Editing a nanobody against a DUF971 protein

The target was a DUF971 domain-containing protein from a Blastocatellia bacterium, and the sequence used may represent one domain of it.

Target sequence: MNAHAAVRPRAIKKIGASELHILWSDGHTSIYRASYLRRHCRCALCVDEWTGRPLLAPEAIPDDLTIVSVELVGQYALHFQWSDGHSTGIYPFAQLRALCPCEQCAGASSSHAPLT

Starting nanobody (VHH) sequence: DVQLVESGGGLVQAGGSLGLSCAASGTIDYIISMGWYRQAPGKQREMVATSFVDDHTTYADSAKGRFTISRDNAKNTVYLQMNSLKPEDTAVYYCNYEILTRNLENLDYWGQGTQVTVSS

Backbone model:
Amino acid sequence: MNAHAAVRPRAIKKIGASELHILWSDGHTSIYRASYLRRHCRCALCVDEWTGRPLLAPEAIPDDLTIVSVELVGQYALHFQWSDGHSTGIYPFAQLRALCPCEQCAGASSSHAPLT
Amino acid sequence: DVQLVESGGGLVQAGGSLGLSCAASGTIDYIISMGWYRQAPGKQREMVATSFVDDHTTYADSAKGRFTISRDNAKNTVYLQMNSLKPEDTAVYYCNYEILTRNLENLDYWGQGTQVTVSS
Repeated sequence: MNAHAAVRPRAIKKIGASELHILWSDGHTSIYRASYLRRHCRCALCVDEWTGRPLLAPEAIPDDLTIVSVELVGQYALHFQWSDGHSTGIYPFAQLRALCPCEQCAGASSSHAPLT
Repeated sequence: DVQLVESGGGLVQAGGSLGLSCAASGTIDYIISMGWYRQAPGKQREMVATSFVDDHTTYADSAKGRFTISRDNAKNTVYLQMNSLKPEDTAVYYCNYEILTRNLENLDYWGQGTQVTVSS
């Protein structure tokens, strides 16, 4: 793996109604629950743009949230439509890679974002 | 729809050099990789060189140090510079683009192939 190269998706698949799987160019596979990604939405309705404070209560997001649709945004991001009606979040690939919830990445990524 | 056109093949003496190019036409949403494969008579098609979306490159062991893959994103074109050619490099060379569509499907496109013949 070349350390100076950006990590990019090689495959992105919606699995069932509530999971997104991304195979990254570094060979890593990330598995995201819809509710997990929704709770990490950084759009202006979910995070105060100036202070970084969360505007979204994570407990308001049901564990069984589903992905209504997902598509590419340019060559850099994904856009989701969530079953709660929220559709203003755009997730750059760098953000998605940093959010990988697996044990290896979660240990490394636990300090990567402001409050969060 | 995407169409790939290879060029640059031909006959060359051992020790010589040859450059291949592969231009893509049509709309491409997201390129995962661009690469070169080859198939000699009676053998399976094999990877020669691949350039990935993150600019990482890989080469088959037989190509390392002799072949260089490069690309021109403005022209949607991938290149293979082949130096120090050997008779065992004789094959039909195919370019391959692997893409991800806006609807998140992986698709492979292949060129028609260009013959490279290395005489001893």

The site on the target included strand residues R10, A11, I12, V70, E71 and L72, loop residues R8, P9, S25 and Q75, and F93 in a helix. Numbering here is sequential along each chain and follows no antibody scheme. Every verdict on binding came from a predicted score for the interface, and the structures too were computed rather than measured.

At the start, the nanobody met the target with Y30 and I32 in CDR1, F52, V53 and D54 in CDR2, and L100, R102 and L104 in CDR3. A script chose the edits, all in the nanobody. Each mutant was made from and compared with the best design so far, called the parent sequence.

The first mutant combined Y to V at position 30 with L to N at position 104. Y30 had hydrogen-bonded to the backbone of target P9 and rested against Q75, while L104 lay against target I12, V70 and L72. The mutant ranked far lower, and no reliable placement on the target emerged. Losing the aromatic ring or putting a polar amide on a hydrophobic patch could each have been responsible.

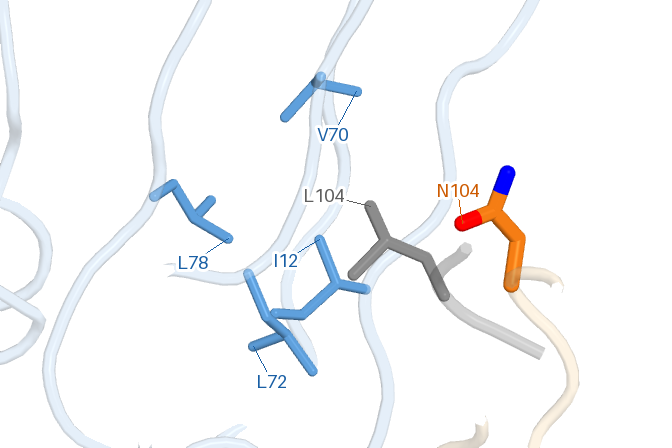
L to N at position 104, laid onto the parent's pose near target I12, V70, L72 and L78, with the old side chain gray, the new one orange and target residues blue. These views use one predicted model apiece and draw its polar contacts as dashes; the text follows the consensus of the predictions, so the two can differ.

Next came L to M at position 100 in CDR3, where leucine had touched target I12 and L72. Predicted affinity was higher, and this mutant became the parent sequence. Methionine kept both contacts and added target A11, while binder Y30 gained a contact with target L72. The longer, unbranched side chain probably followed this nonpolar surface more closely.

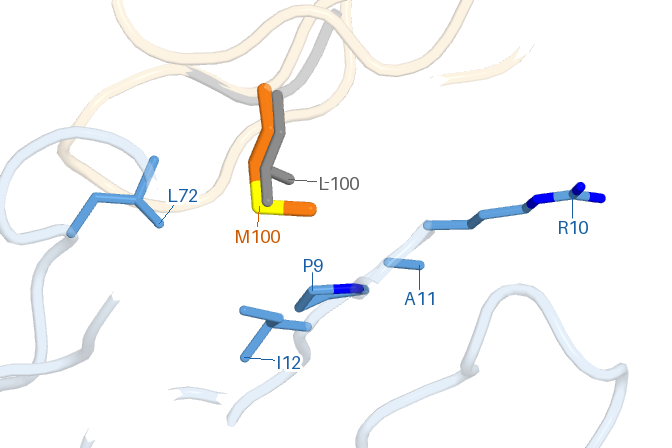
L to M at position 100, with target A11, I12 and L72.

The edit N to H at position 103 changed a CDR3 residue that only grazed target E71. It was predicted to be harmless but offered no gain, and was not kept. Histidine grazed E71 in the same way, suggesting that neither side chain contributed much.

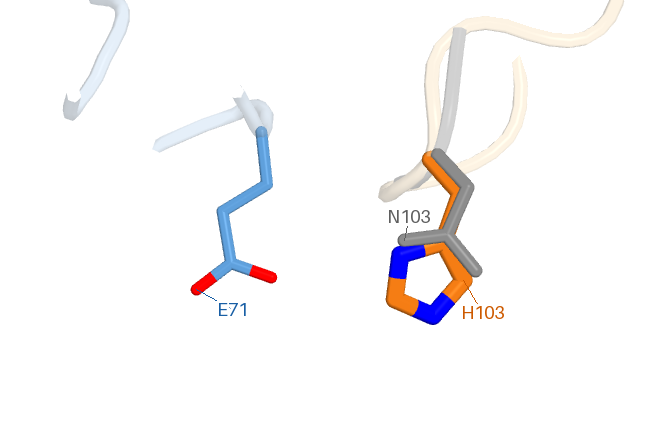
N to H at position 103, beside target E71.

In CDR2, H to E at position 56 replaced a histidine in marginal contact with target R10. The mutant ranked about level with the parent sequence, which was retained. Glutamate formed a salt bridge with R10, but hydrogen bonds from binder D54 to target S25 and from binder N106 to the R10 backbone disappeared. The gain and the losses may have cancelled.

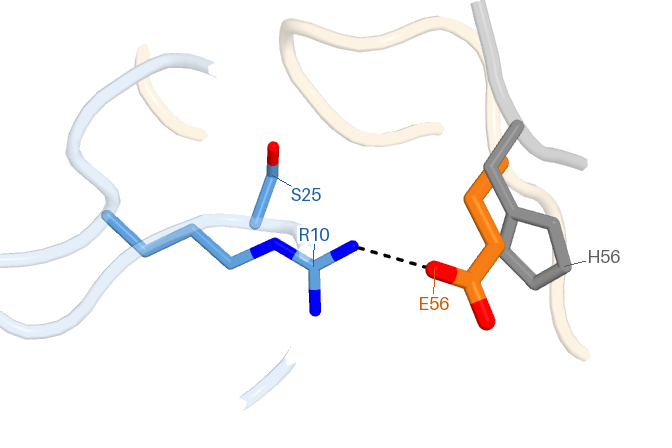
H to E at position 56, with target R10 and S25.

The following mutant carried Y to D at position 30. In the current parent sequence, this tyrosine lay against target P9, L72, Q75 and F93 and hydrogen-bonded to the P9 backbone. Predicted affinity was far lower, with no dependable pose for the complex. A short, charged aspartate presumably could not cover this largely nonpolar surface and would have been costly to take out of water.

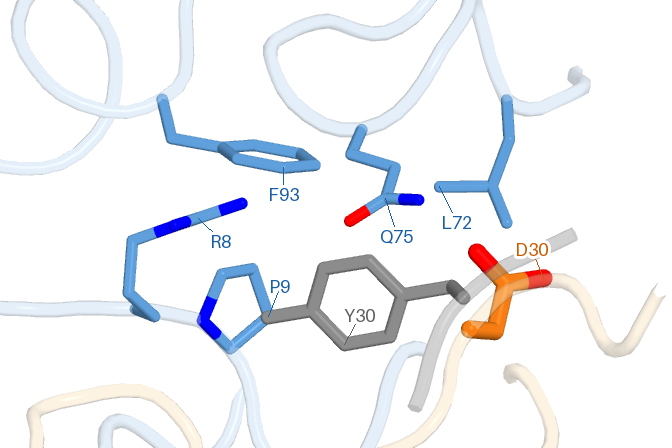
Y to D at position 30, laid onto the parent's pose near target P9, L72, Q75 and F93.

Y to V at position 30 was then paired with L to I at position 104, altering both the ring beside target P9 and F93 and the leucine on target I12, V70 and L72. The pair underperformed badly in silico. Isoleucine kept the leucine's contacts and added target E71 and L78, whereas valine reached only target Q75. This pointed to the missing tyrosine as the likelier cause, although neither edit was tested alone.

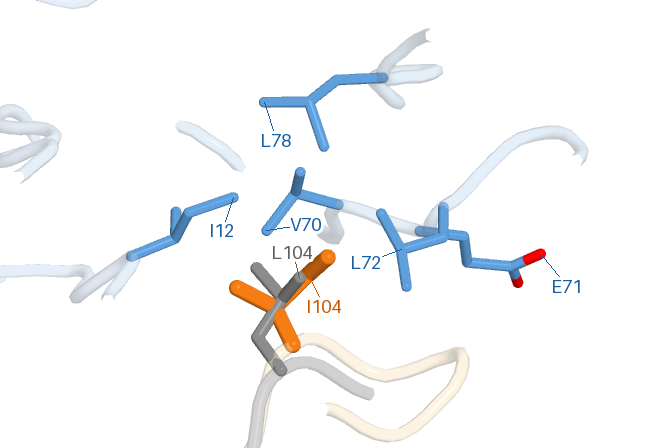
L to I at position 104, with target I12, V70, E71, L72 and L78.

With Y to N at position 30, a neutral amide replaced the ring that touched target P9, L72, Q75 and F93. The mutant was far inferior by the score. Asparagine contacted only L72. In CDR2, V53 lost target R8, and D54 met R8 while giving up target S25 and its salt bridge with R10. A small polar residue seemed a poor substitute for the ring even without a charge.

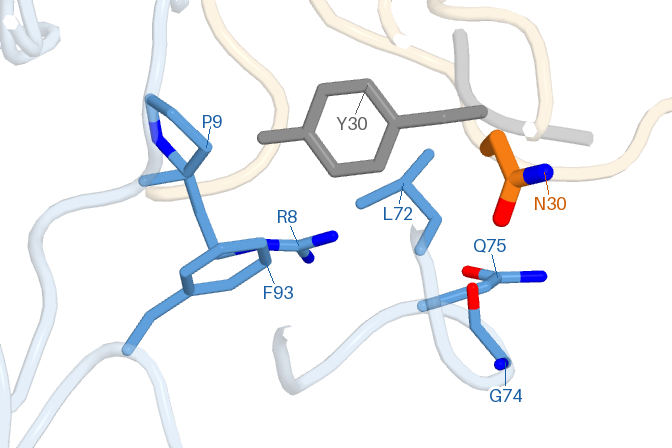
Y to N at position 30, with target R8, P9, L72, Q75 and F93.

Elsewhere in CDR1, I to Y at position 32 enlarged a residue that leaned on target R10. Predicted affinity was essentially unchanged, and the edit was dropped. Tyrosine touched target P9, R10 and S25. Binder E98 gained a salt bridge with R10, and binder M100 and N106 gained contacts with target P9 and A11, respectively. However, R10 lost its contact with binder F52 and its salt bridge with binder D54, so the ring apparently traded one set of interactions for another.

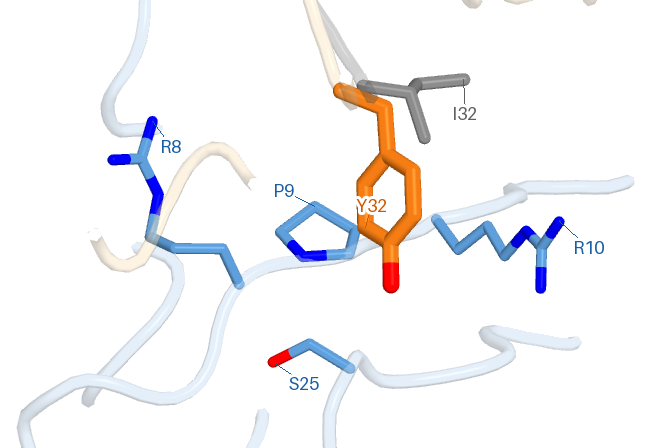
I to Y at position 32, with target P9, R10 and S25.

Another mutant joined Y to R at position 30 with D to W at position 54. Y30 had occupied the surface around target P9 and F93, and D54 had a salt bridge with target R10 and a hydrogen bond to S25. The combination was predicted to be very harmful, and its pose was too uncertain to read contacts from. Adding charge at a mostly nonpolar patch and replacing an arginine's acidic partner with a bulky ring were both plausible causes.

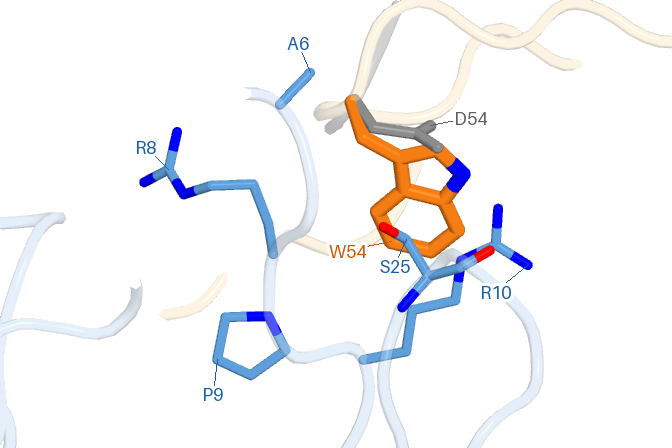
D to W at position 54, laid onto the parent's pose near target R8, R10 and S25.

The edit R to D at position 102 reversed a charge in CDR3. Arginine had lain along target E71 and formed a salt bridge with it, while its backbone hydrogen-bonded to that of target L72. The mutant ranked lower. Aspartate only skimmed target V70, E71 and L72, so repulsion from E71 may have cost the backbone bond as well as the salt bridge.

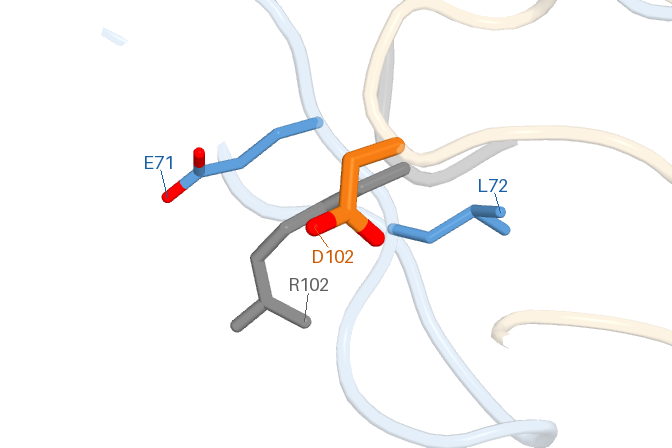
R to D at position 102, with target E71 and L72.

Further along CDR3, N to L at position 106 replaced a residue that hydrogen-bonded to the backbone of target R10. This mutant underperformed in silico. Leucine made no lasting contact with the target, and binder M100 lost target A11. A side chain with no polar group probably had little to offer the target backbone here.

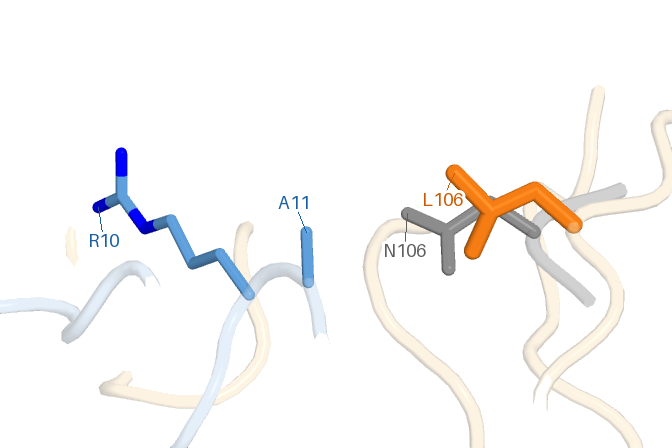
L in place of N at position 106, with target R10 and A11.

The same asparagine, with its bond to the target R10 backbone, was changed again by N to R at position 106. The result was comparable by the score, and the parent sequence stayed. Arginine brushed target R10 and A11, and binder M100 again lost A11. That loss and the missing hydrogen bond therefore could not alone explain the leucine result. The position may simply have suited polar residues better.

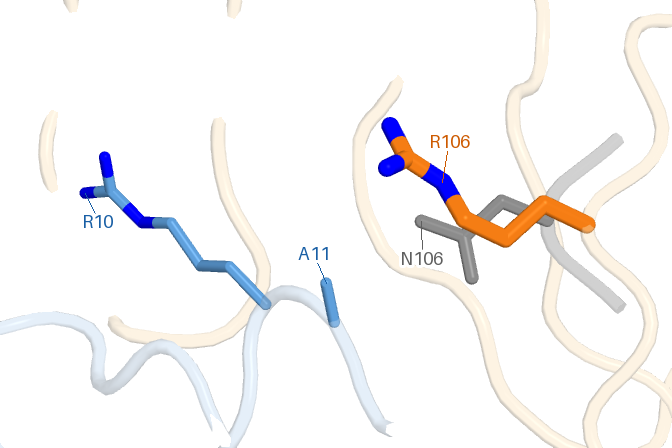
N to R at position 106, with target R10 and A11.

Y to W at position 30 put a larger aromatic ring where tyrosine had met target P9, L72, Q75 and F93. Predicted affinity was much lower. Yet tryptophan kept the hydrogen bond to the P9 backbone and touched target R8, P9, Q75 and F93. The backbones of binder D29 and I31 even gained hydrogen bonds to target Q75 and R8, and binder M100 reached P9. Apart from the loss of L72, the contacts did little to explain so large a fall.

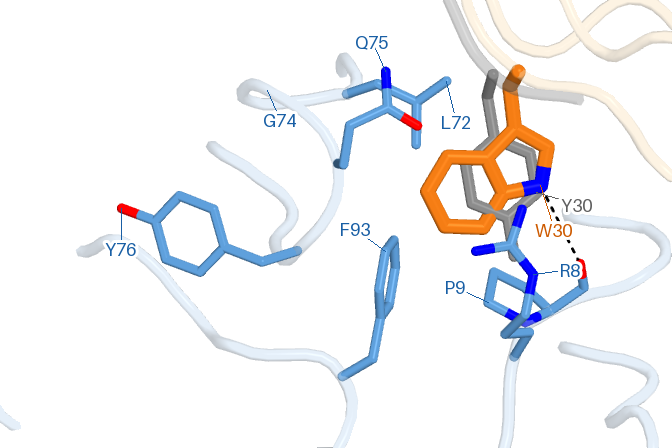
Y to W at position 30, with target R8, P9, L72, Q75 and F93.

Y to I at position 30 came together with V to Y at position 53. The original tyrosine had bonded to target P9 and touched L72, Q75 and F93, and the CDR2 valine had rested on target R8. The mutant was inferior by the score. Isoleucine retained L72, Q75 and F93 but lost P9, Y53 still met R8, and the binder D29 backbone gained a hydrogen bond to Q75. Isoleucine may have replaced part of the ring's hydrophobic contact, though the effects of the two edits could not be separated.

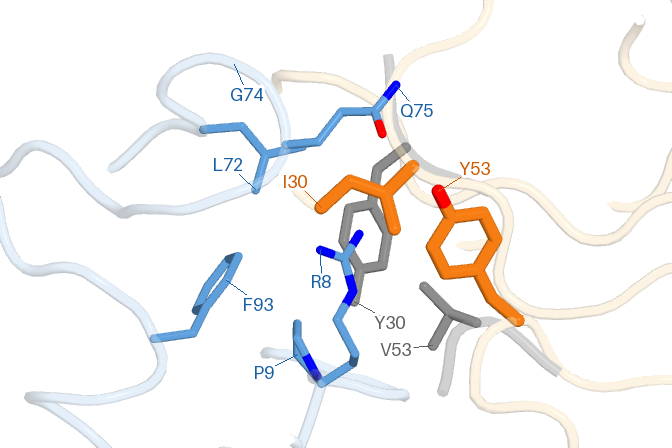
Y to I at position 30 and V to Y at position 53, with target R8, P9, L72, Q75 and F93.

Two CDR2 edits followed, D to E at position 54 and H to E at position 56. D54 had a salt bridge with target R10 and a hydrogen bond to S25, while H56 hardly reached R10. The mutant outperformed the parent sequence in silico and replaced it, carrying both edits forward with M100. Both glutamates formed salt bridges with R10, and E54 still touched S25 without the hydrogen bond. The binder D29 backbone bonded to target Q75, and binder Y30 switched its hydrogen bond from target P9 to R8. Since E56 alone had made no difference, the longer acid at position 54 probably mattered, perhaps by letting both carboxylates fit around the arginine.

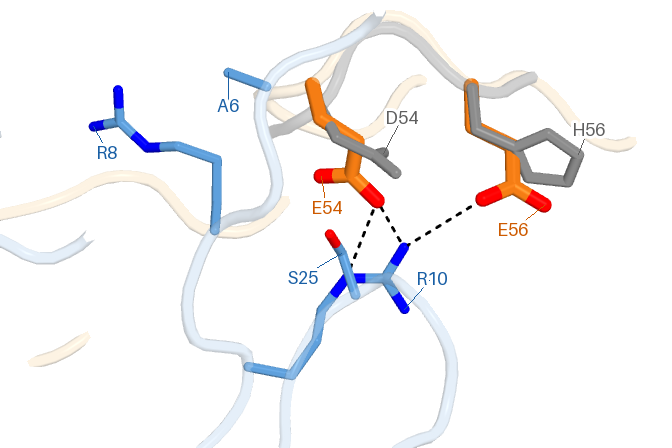
D to E at position 54 and H to E at position 56, with target R8, R10 and S25.

On this parent sequence, Y to R at position 30 was combined with R to W at position 102. Y30 had bonded to target R8 and covered P9, L72, Q75 and F93, and R102 had paired with target E71 and the L72 backbone. The mutant ranked far lower and could not be placed with confidence. Losing the tyrosine ring, the charge pair with E71, or both was the likely reason.

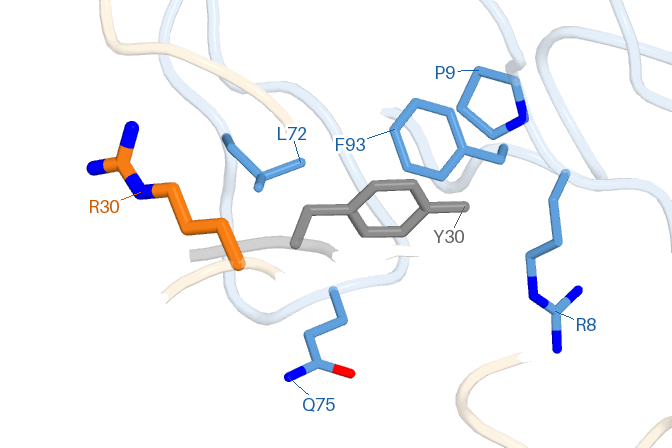
Y to R at position 30, with target R8, P9, L72, Q75 and F93.

I to V at position 32 and E to D at position 105 each shortened a side chain. I32 had touched target R10, whereas E105 in CDR3 had no consistent partner on the target. The pair was predicted to be harmless, without benefit, and was not adopted. Valine still touched R10 and aspartate remained unengaged, which probably explained the tie. Binder Y30 regained its hydrogen bond to target P9, while binder D29 lost its bond to target Q75.

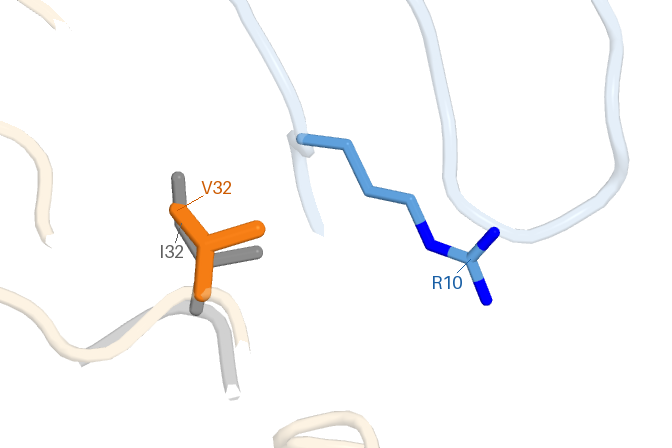
I to V at position 32, beside target R10.

E to D at position 54 and M to L at position 100 restored two starting residues. E54 had engaged target R10 and S25, and M100 had touched target A11, I12 and L72. Predicted affinity was lower. Aspartate kept the salt bridge and the S25 contact, but leucine lost A11. Binder N106 lost its bond to the target R10 backbone, and the hydrogen bond of binder Y30 moved from target R8 back to P9. The result agreed with the earlier gains at these positions without showing how the cost was shared.

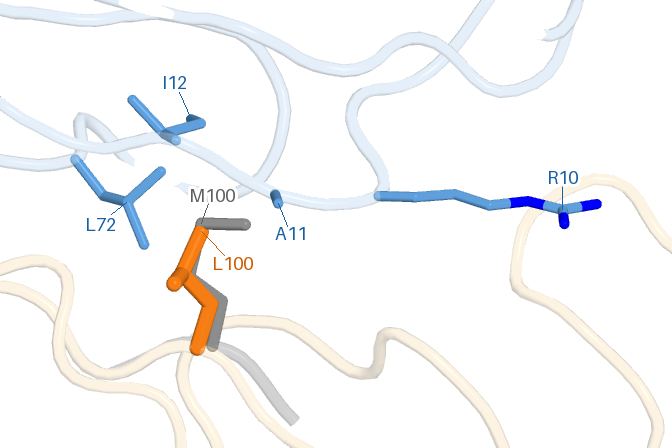
M to L at position 100, with target R10, A11, I12 and L72.

The best design overall thus carried D to E at position 54, H to E at position 56 and L to M at position 100. It ranked far higher than the start, and its predicted interface was of moderate confidence.

Final sequence: DVQLVESGGGLVQAGGSLGLSCAASGTIDYIISMGWYRQAPGKQREMVATSFVEDETTYADSAKGRFTISRDNAKNTVYLQMNSLKPEDTAVYYCNYEIMTRNLENLDYWGQGTQVTVSS

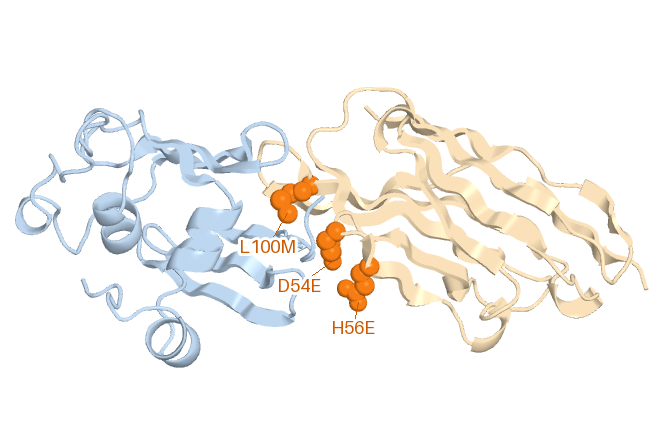
The whole final complex, with the target pale blue, the binder pale orange and the side chains that differ from the start as orange spheres.

Taken together, the predictions favored tyrosine at binder position 30, against target P9, L72, Q75 and F93. Every mutant lacking it ranked lower, even the one with tryptophan. They favored methionine over leucine at position 100, across target A11, I12 and L72. The nearby binder L104 covered target I12, V70 and L72, though it was never edited alone.

Around these hydrophobic contacts, the predictions favored complementary charges, with glutamates together at binder positions 54 and 56 facing target R10 and arginine at 102 facing target E71. A polar residue was preferred at binder position 106, while 32, 103 and 105 tolerated the edits tried. The changes to avoid, by these predictions, were replacing binder Y30, placing an acid opposite target E71 and putting leucine at position 106.